Antibody Fv design against a Cyanobacteriota acyltransferase

The target, an acyltransferase from Cyanobacteriota: MPCSEKIEFTHLPLAVYREIAAHLRQVEGVEVNLIPQSSPEFDYHQSQIAGLSLNWEDNSCDESRQRVEQILAYYRDRYSVV

The starting Fv, numbered sequentially along its heavy (H:) and light (L:) chains: VH: QVQLVQSGAEVKKPGASVKVSCKAFGYIFLDHSLHWVRQAPGQGLEWVGWIDTFLGITRYAQKFQGRVTMTRDTSISTAYMELSRLRSDDTAVYYCARRDYDKGGAFGSWGQGTMVTVSS VL: DIQMTQSPSSVSASVGDRVTIACQASQYIGLKLNWYQQRPGKAPQLLIYKASNLQSGVPSRFSGSGSGTDFTLTINSLQPEDFATYYCQQSKSLPRTFGGGTKLEIK

Backbone model:
């Protein structure tokens, strides 16, 4: 069954979001998209990206979900999260 | 511009090991996983396994489990496949291929292949 | 594992002919079906990805169709350089699995 997740980090640059997305895209059974910032107020301390969208395919295996968590843990250890 | 360049042909005796290299050019190595596929003479394509280039996590086809090891060296953008306890039916061309996320996980780029011959 | 059944195993045709190759998956794979061309002594090359999308540099006489479990590769107006073996492959899951191949011989 399809499942959707949103991943947010505090004050993360666009380049770092692109890096995270590229690593997550190596994982089988997940579709990864950047979520554009939708705030009408300009904030030069925020990236143009509000987060990452993960959409899991039906019958995604536990191994794939563990791999996503390993990748995210690497970045959570280095950057603030929401 | 993506290019995968593999090491040269190998001749081995039964029971030996072989290590094939696959050097990547023209893209960010850490962004794309690599798969290994073999083809015995006159036969079809058989998936051997894959490696995630960021964390180095692997998965192997069941028939190779315990005999194959896939690694990579990110400093030189190179992946490796080592097959041990070789048998004559391991004689094949071994290919590395890049998984293209944008193409639904298709293999968009292939190495030129490495012939491994196992004979007594 | 998802098994891929490809037919025919070989076909003989003339330049200018239309050739159709079928591929069937043992389970639902949606659009995650790819086609490769392998010329003698060469590595496979991607022709079609996600069932119907032509890879860059592939001539428009190649087309793919299908979804779910049943897929077709079509070569319109066959050319001499199309002498090769064609493989379908599913990219839905691991292990990746290939059809048995179709050898195209040009008369």
């Amino acid at each position: 069954m399809p499942c959707s997740e949103k991943i947010e980090f505090t004050h993360l640059p666009l380049a770092v979001y692109r890096e995270i997305a590229a690593h997550l895209r190596q994982v089988e059974g997940v579709e990864v998209n950047l979520i554009p910032q939708s705030s009408p107020e300009f904030d030069y301390h925020q990236s143009q990206i509000a987060g990452l969208s993960l959409n899991w395919e039906d019958n995604s295996c536990d191994e794939s979900r563990q791999r996503v968590e390993q990748i995210l843990a690497y970045y959570r250890d280095r950057y603030s999260v929401v | 511009q993506v290019q995968l360049v593999q090491s040269g042909a190998e001749v081995k005796k039964p029971g030996a090991s072989v290590k094939v290299s696959c050097k990547a050019f023209g893209y960010i190595f850490l962004d794309h996983s690599l798969h290994w596929v073999r083809q015995a003479p006159g036969q079809g394509l058989e998936w051997v396994g894959w490696i995630d280039t960021f964390l180095g996590i692997t998965r192997y086809a069941q028939k190779f489990q315990g005999r194959v090891t896939m690694t990579r060296d990110t400093s030189i953008s190179t992946a490796y496949m080592e097959l041990s306890r070789l048998r004559s039916d391991d004689t094949a061309v071994y290919y590395c291929a890049r998984r293209d996320y944008d193409k639904g996980g298709a293999f968009g780029s292939w190495g030129q292949g490495t012939m491994v011959t196992v004979s007594s | 594992d998802i098994q891929m059944t490809q037919s025919p195993s070989s076909v003989s045709a003339s330049v200018g002919d239309r050739v159709t190759i079928a591929c069937q998956a043992s389970q639902y794979i949606g659009l995650k079906l790819n086609w490769y061309q392998q010329r003698p002594g060469k590595a496979p090359q991607l022709l079609i990805y996600k069932a119907s999308n032509l890879q860059s540099g592939v001539p428009s006489r190649f087309s793919g169709s299908g979804s779910g479990t049943d897929f077709t590769l079509t070569i319109n107006s066959l050319q001499p350089e199309d002498f090769a073996t064609y493989y379908c492959q599913q990219s839905k899951s691991l292990p990746r699995t290939f059809g048995g191949g179709t050898k195209l011989e040009i008369k």

All structures were computed rather than measured, and every verdict on binding was a prediction drawn from scoring a modeled interface.

1. H:p.Leu55Val + H:p.Thr58Ile + H:p.Arg59Ser was far inferior to the starting Fv by the score. In CDR-H2, H:Leu55 had rested against target residues Gln70 and Ile71 (target residues carry no prefix), while H:Arg59 had formed a salt bridge with Glu63, which H:Thr58 only grazed. The variant could not be placed reliably. Shortening the leucine and removing the charge were both plausible causes, and the starting Fv remained the current lead.

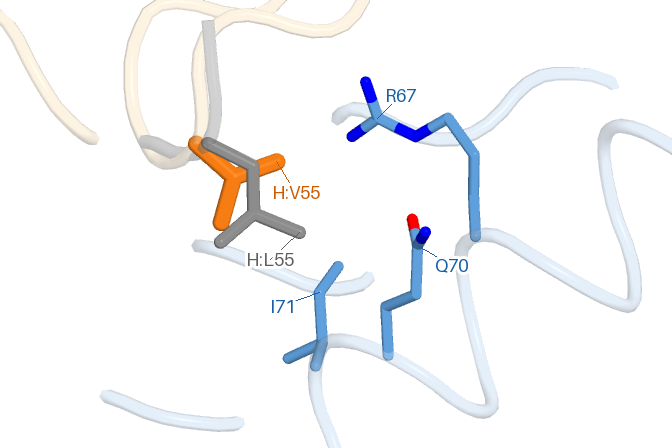
H:p.Leu55Val is overlaid on the earlier pose near Arg67, Gln70 and Ile71, with the old side chain gray, the new one orange and target residues blue. Here and below, any dashes link polar atoms that lie close in one sampled model; the text counts only contacts that most of the models share.

2. L:p.Arg96Tyr was expected to be a much weaker binder than the current lead and was dropped. The CDR-L3 arginine had paired with the carboxylate of Glu28, a salt bridge that neutral tyrosine cannot make. No dependable pose emerged after this single replacement, suggesting that the charge pair was an important anchor.

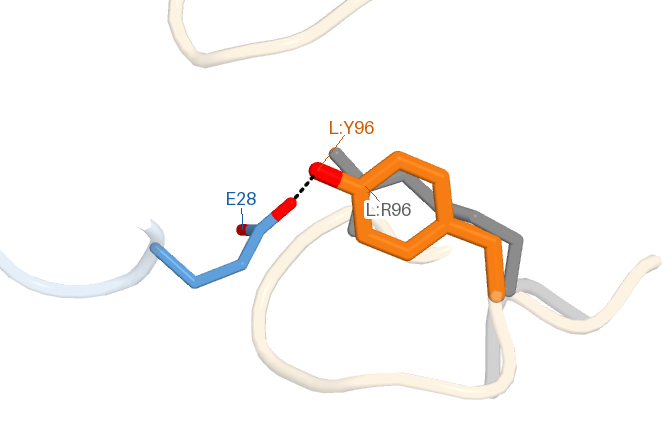
L:p.Arg96Tyr is shown beside target Glu28.

3. The calculation strongly disfavored H:p.Phe54Leu + H:p.Leu55Phe + H:p.Arg99Lys. In CDR-H2, H:Phe54 had nestled among the helical residues His23, Ile71, Tyr74 and Tyr75, next to H:Leu55. In CDR-H3, H:Arg99 had combined a salt bridge to Glu28 with a hydrogen bond to the Arg25 backbone. The replacements preserved hydrophobicity and charge, yet the binding mode became uncertain, so side-chain shape probably mattered at one or more of these sites. None was kept.

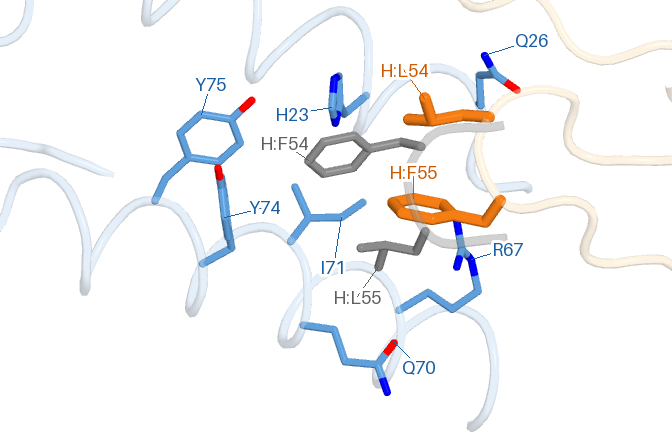
H:p.Phe54Leu + H:p.Leu55Phe is shown with target His23, Gln26, Arg67, Gln70, Ile71, Tyr74 and Tyr75.

4. H:p.Thr53Tyr + H:p.Phe54Ala + L:p.Lys92Ala underperformed badly in silico and was discarded. H:Thr53 in CDR-H2 had hydrogen-bonded to Gln26 through both backbone and side chain, whereas L:Lys92 in CDR-L3 had only brushed the target. Crowding near Gln26 and loss of the H:Phe54 ring seemed the likelier causes, although there was no trustworthy pose to confirm either.

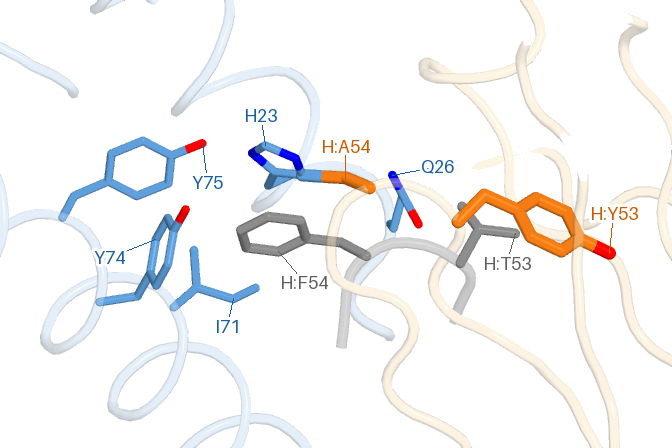
H:p.Thr53Tyr + H:p.Phe54Ala appears with target His23, Gln26, Ile71, Tyr74 and Tyr75.

5. The predicted effect of H:p.Tyr101Phe was negative. The CDR-H3 ring still lay against Arg25, but the hydrogen bond to the backbone of Val32, a strand residue, disappeared with the hydroxyl. The backbone hydrogen bond from H:Ser33 to Gln26 was also lost. Tyrosine apparently offered useful polar anchoring as well as packing, and it was retained.

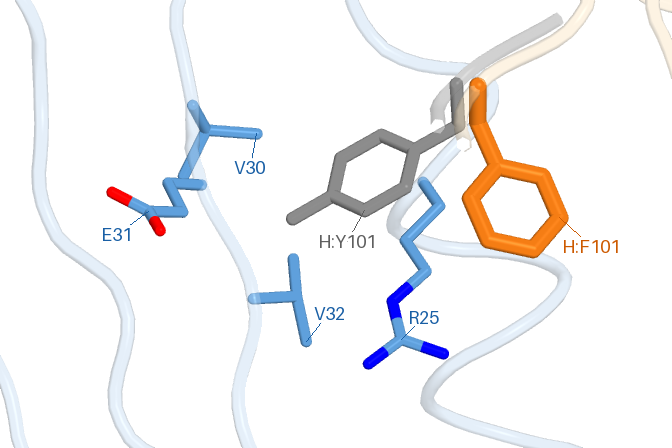
H:p.Tyr101Phe is shown with target Arg25, Val30, Glu31 and Val32.

6. H:p.Ser33Gln + H:p.Ile57Tyr + H:p.Arg99Thr was heavily disfavored by the calculation. H:Ser33 in CDR-H1 had sat against Gln26, and H:Ile57 in CDR-H2 against Arg67. Both became bulkier, while threonine lacked the reach and charge with which H:Arg99 had engaged Arg25 and Glu28. The model settled on no credible complex, and the three effects could not be separated. The current lead stood.

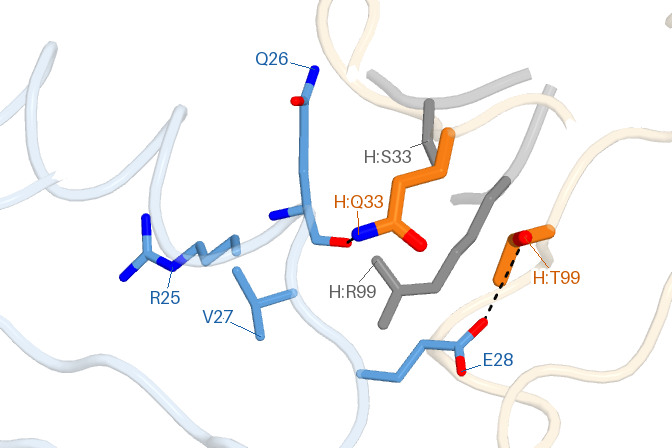
H:p.Ser33Gln + H:p.Arg99Thr is drawn with target Arg25, Gln26, Val27 and Glu28.

7. H:p.Ser33Lys was expected to be a far weaker binder and was set aside. The small serine had fitted against Gln26 while hydrogen-bonding to it through the backbone. The variant had no reliable placement, but the result suggested too little room for a long, charged side chain, consistent with the glutamine in design 6.

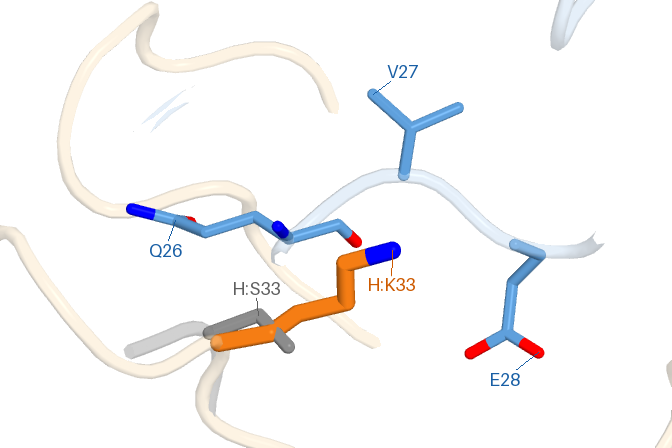
H:p.Ser33Lys is overlaid on the earlier pose with target Gln26, Val27 and Glu28.

8. H:p.Asp31Tyr outperformed the current lead in silico and took its place. The CDR-H1 aspartate had contacted only Ala22, whereas tyrosine lay across Glu19, Ala22 and His23. The broad ring probably covered this helix face better, and removing a negative charge near Glu19 may also have helped.

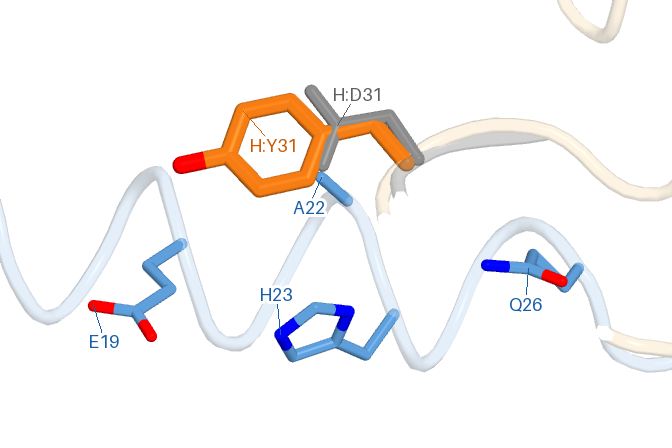
H:p.Asp31Tyr is shown with target Glu19, Ala22, His23 and Gln26.

9. L:p.Leu94Tyr was inferior by the score and was not kept. The CDR-L3 tyrosine preserved leucine's contact with Glu28 and added a hydrogen bond to it, but H:Ser33 lost its backbone hydrogen bond to Gln26. The larger side chain may have shifted the fit enough to outweigh its local gain.

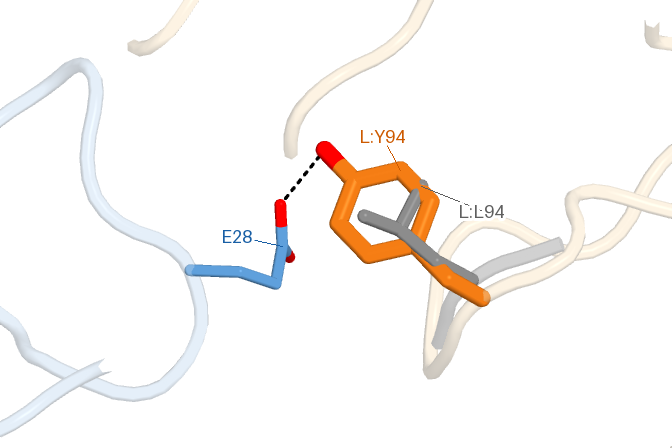
L:p.Leu94Tyr appears beside target Glu28.

10. The calculation favored H:p.Gly105Tyr, which joined H:Tyr31 in the current lead. Glycine at this CDR-H3 position had made no persistent target contact, while tyrosine reached Glu28. Elsewhere, H:Asp52 and H:Arg99 gained contact with Gln26, and H:Leu55 with Arg67, although H:Phe54 lost Tyr75. The ring appeared to fill unused space and encourage a closer fit around Gln26.

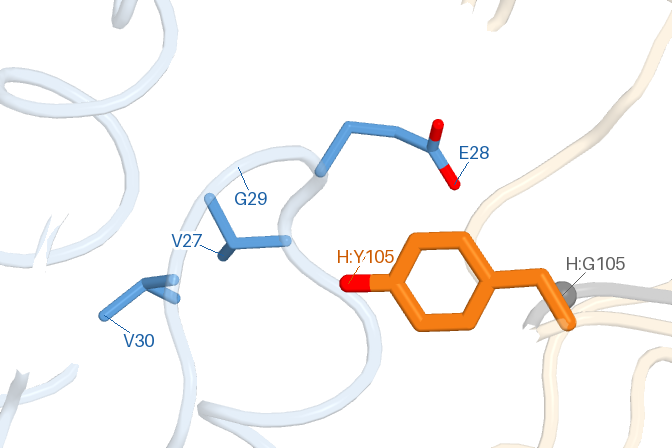
H:p.Gly105Tyr is drawn with target Val27, Glu28, Gly29 and Val30.

11. For H:p.Phe54Ser + H:p.Leu55Ile + H:p.Tyr105Asn, the predicted effect was strongly negative. H:Ser54 kept His23 but lost Ile71 and Tyr74, H:Ile55 kept Arg67 but lost Gln70 and Ile71, and H:Asn105 no longer held Glu28. Uncovering the hydrophobic patch around Ile71 probably contributed, though no replacement was tested alone. The current lead was unchanged.

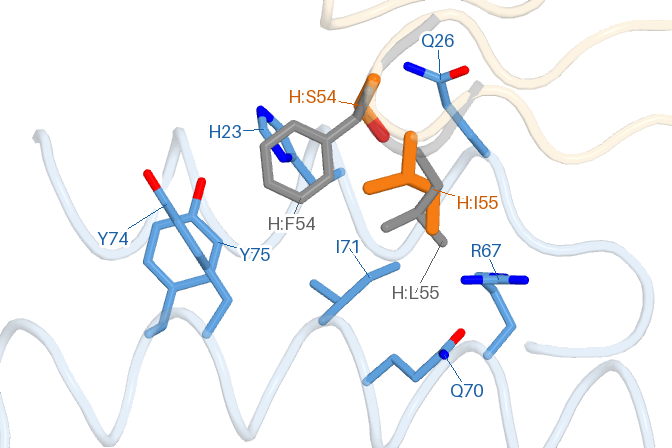
H:p.Phe54Ser + H:p.Leu55Ile is shown with target His23, Gln26, Arg67, Gln70, Ile71, Tyr74 and Tyr75.

12. H:p.Asp52Asn + H:p.Ile57Thr + L:p.Leu94Ile was superior by the score, and all three replacements entered the current lead. Each position kept its partner: Gln26 for H:Asn52 and Arg67 for H:Thr57 in CDR-H2, and Glu28 for L:Ile94. The only gain over the previous lead was packing between H:Ser33 and Gln26. The contacts thus explained little, and no single replacement could be credited.

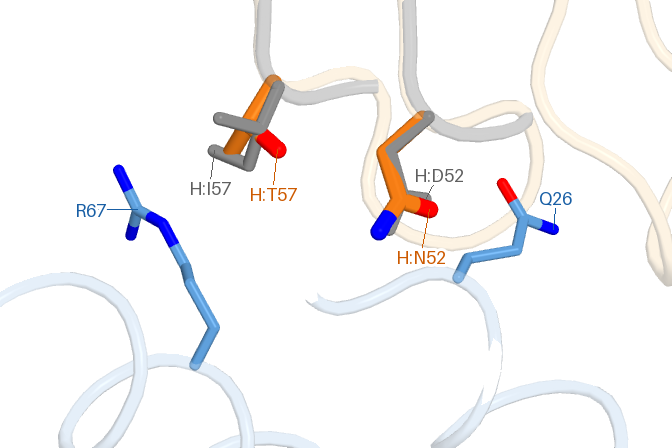
H:p.Asp52Asn + H:p.Ile57Thr appears with target Gln26 and Arg67.

13. H:p.Arg99Gly underperformed in silico, so arginine stayed. Glycine gave up the hydrogen bond to the Arg25 backbone, the contact with Gln26 and the salt bridge to Glu28. H:Tyr105 picked up a hydrogen bond to that backbone but left Glu28, an exchange that apparently fell short of replacing the arginine.

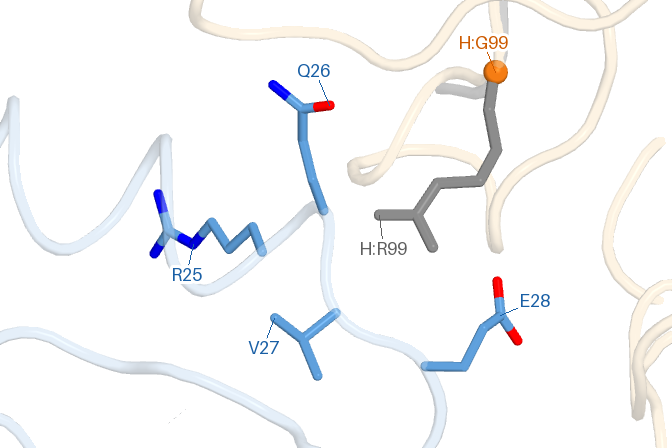
H:p.Arg99Gly is shown with target Arg25, Gln26, Val27 and Glu28.

14. With L:p.Ile94Arg, the Fv was expected to be a weaker binder. The new arginine stayed against Glu28 and formed a salt bridge with it, and H:Arg59 gained one too. However, H:Arg99 lost its own Glu28 bridge and its Gln26 contact, and H:Phe54 lost Tyr74. Extra positive charge seemed to compete for an already well-paired carboxylate. Isoleucine was retained.

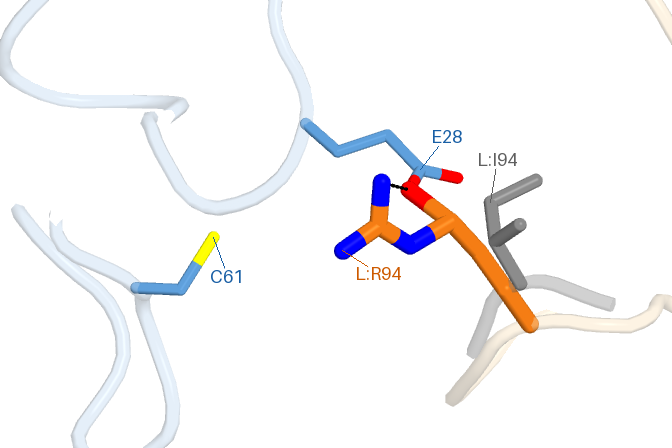
L:p.Ile94Arg is drawn with target Glu28 and Cys61.

15. The predicted effect of H:p.Tyr105Arg was roughly neutral. In place of tyrosine's packing against Glu28, arginine hydrogen-bonded to the Val30 backbone and formed salt bridges with Glu31 and Glu57. L:Lys92 also gained a backbone hydrogen bond to Asn59. The cost of stripping water from charged groups and losing the ring contact may have offset these gains. The current lead kept tyrosine.

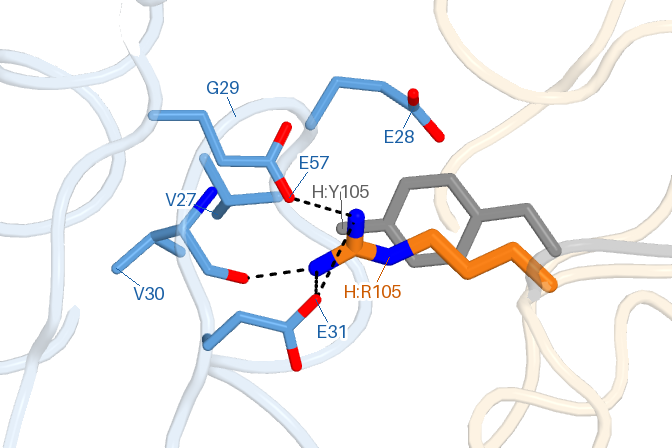
H:p.Tyr105Arg is shown with target Val27, Glu28, Gly29, Val30, Glu31 and Glu57.

Design 12 was the best overall and was expected to be a much stronger binder than the starting Fv, with a confidently modeled interface. It carried H:p.Asp31Tyr + H:p.Asp52Asn + H:p.Ile57Thr + H:p.Gly105Tyr + L:p.Leu94Ile.

Its sequence: VH: QVQLVQSGAEVKKPGASVKVSCKAFGYIFLYHSLHWVRQAPGQGLEWVGWINTFLGTTRYAQKFQGRVTMTRDTSISTAYMELSRLRSDDTAVYYCARRDYDKGYAFGSWGQGTMVTVSS VL: DIQMTQSPSSVSASVGDRVTIACQASQYIGLKLNWYQQRPGKAPQLLIYKASNLQSGVPSRFSGSGSGTDFTLTINSLQPEDFATYYCQQSKSIPRTFGGGTKLEIK

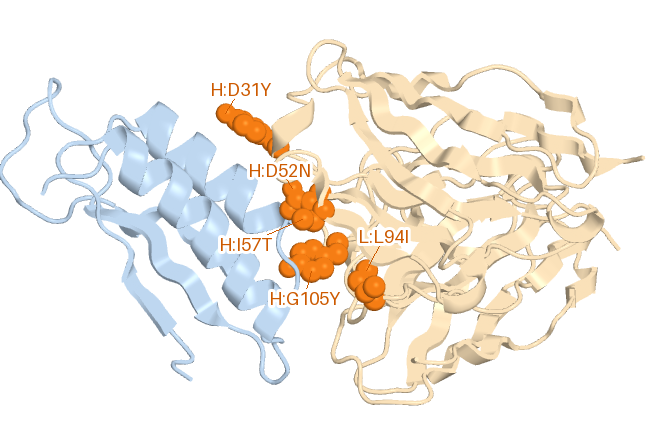
The final complex is shown with the target pale blue, the binder pale orange and side chains that differ from the start as orange spheres.

For this target, the predictions favored a polar core built around Gln26 and Glu28. Gln26 was held by the H:Leu30 backbone, a small H:Ser33 and a hydrogen-bonding H:Thr53. Glu28 was paired with H:Arg99 and L:Arg96, beside an aliphatic side chain at L:94. Around this core, the calculation preferred tyrosine at H:31 over the helix, tyrosine at H:101 for its bond to Val32, and tyrosine or arginine at H:105. Every lead also kept hydrophobic H:Phe54 and H:Leu55 over Ile71, and H:Arg59 opposite Glu63, although these were changed only in combinations. The predictions argued against long side chains at H:33, tyrosine or arginine at L:94, and removing the anchoring arginines or the H:Tyr101 hydroxyl. New polar bonds brought no predicted benefit when established contacts were lost in exchange.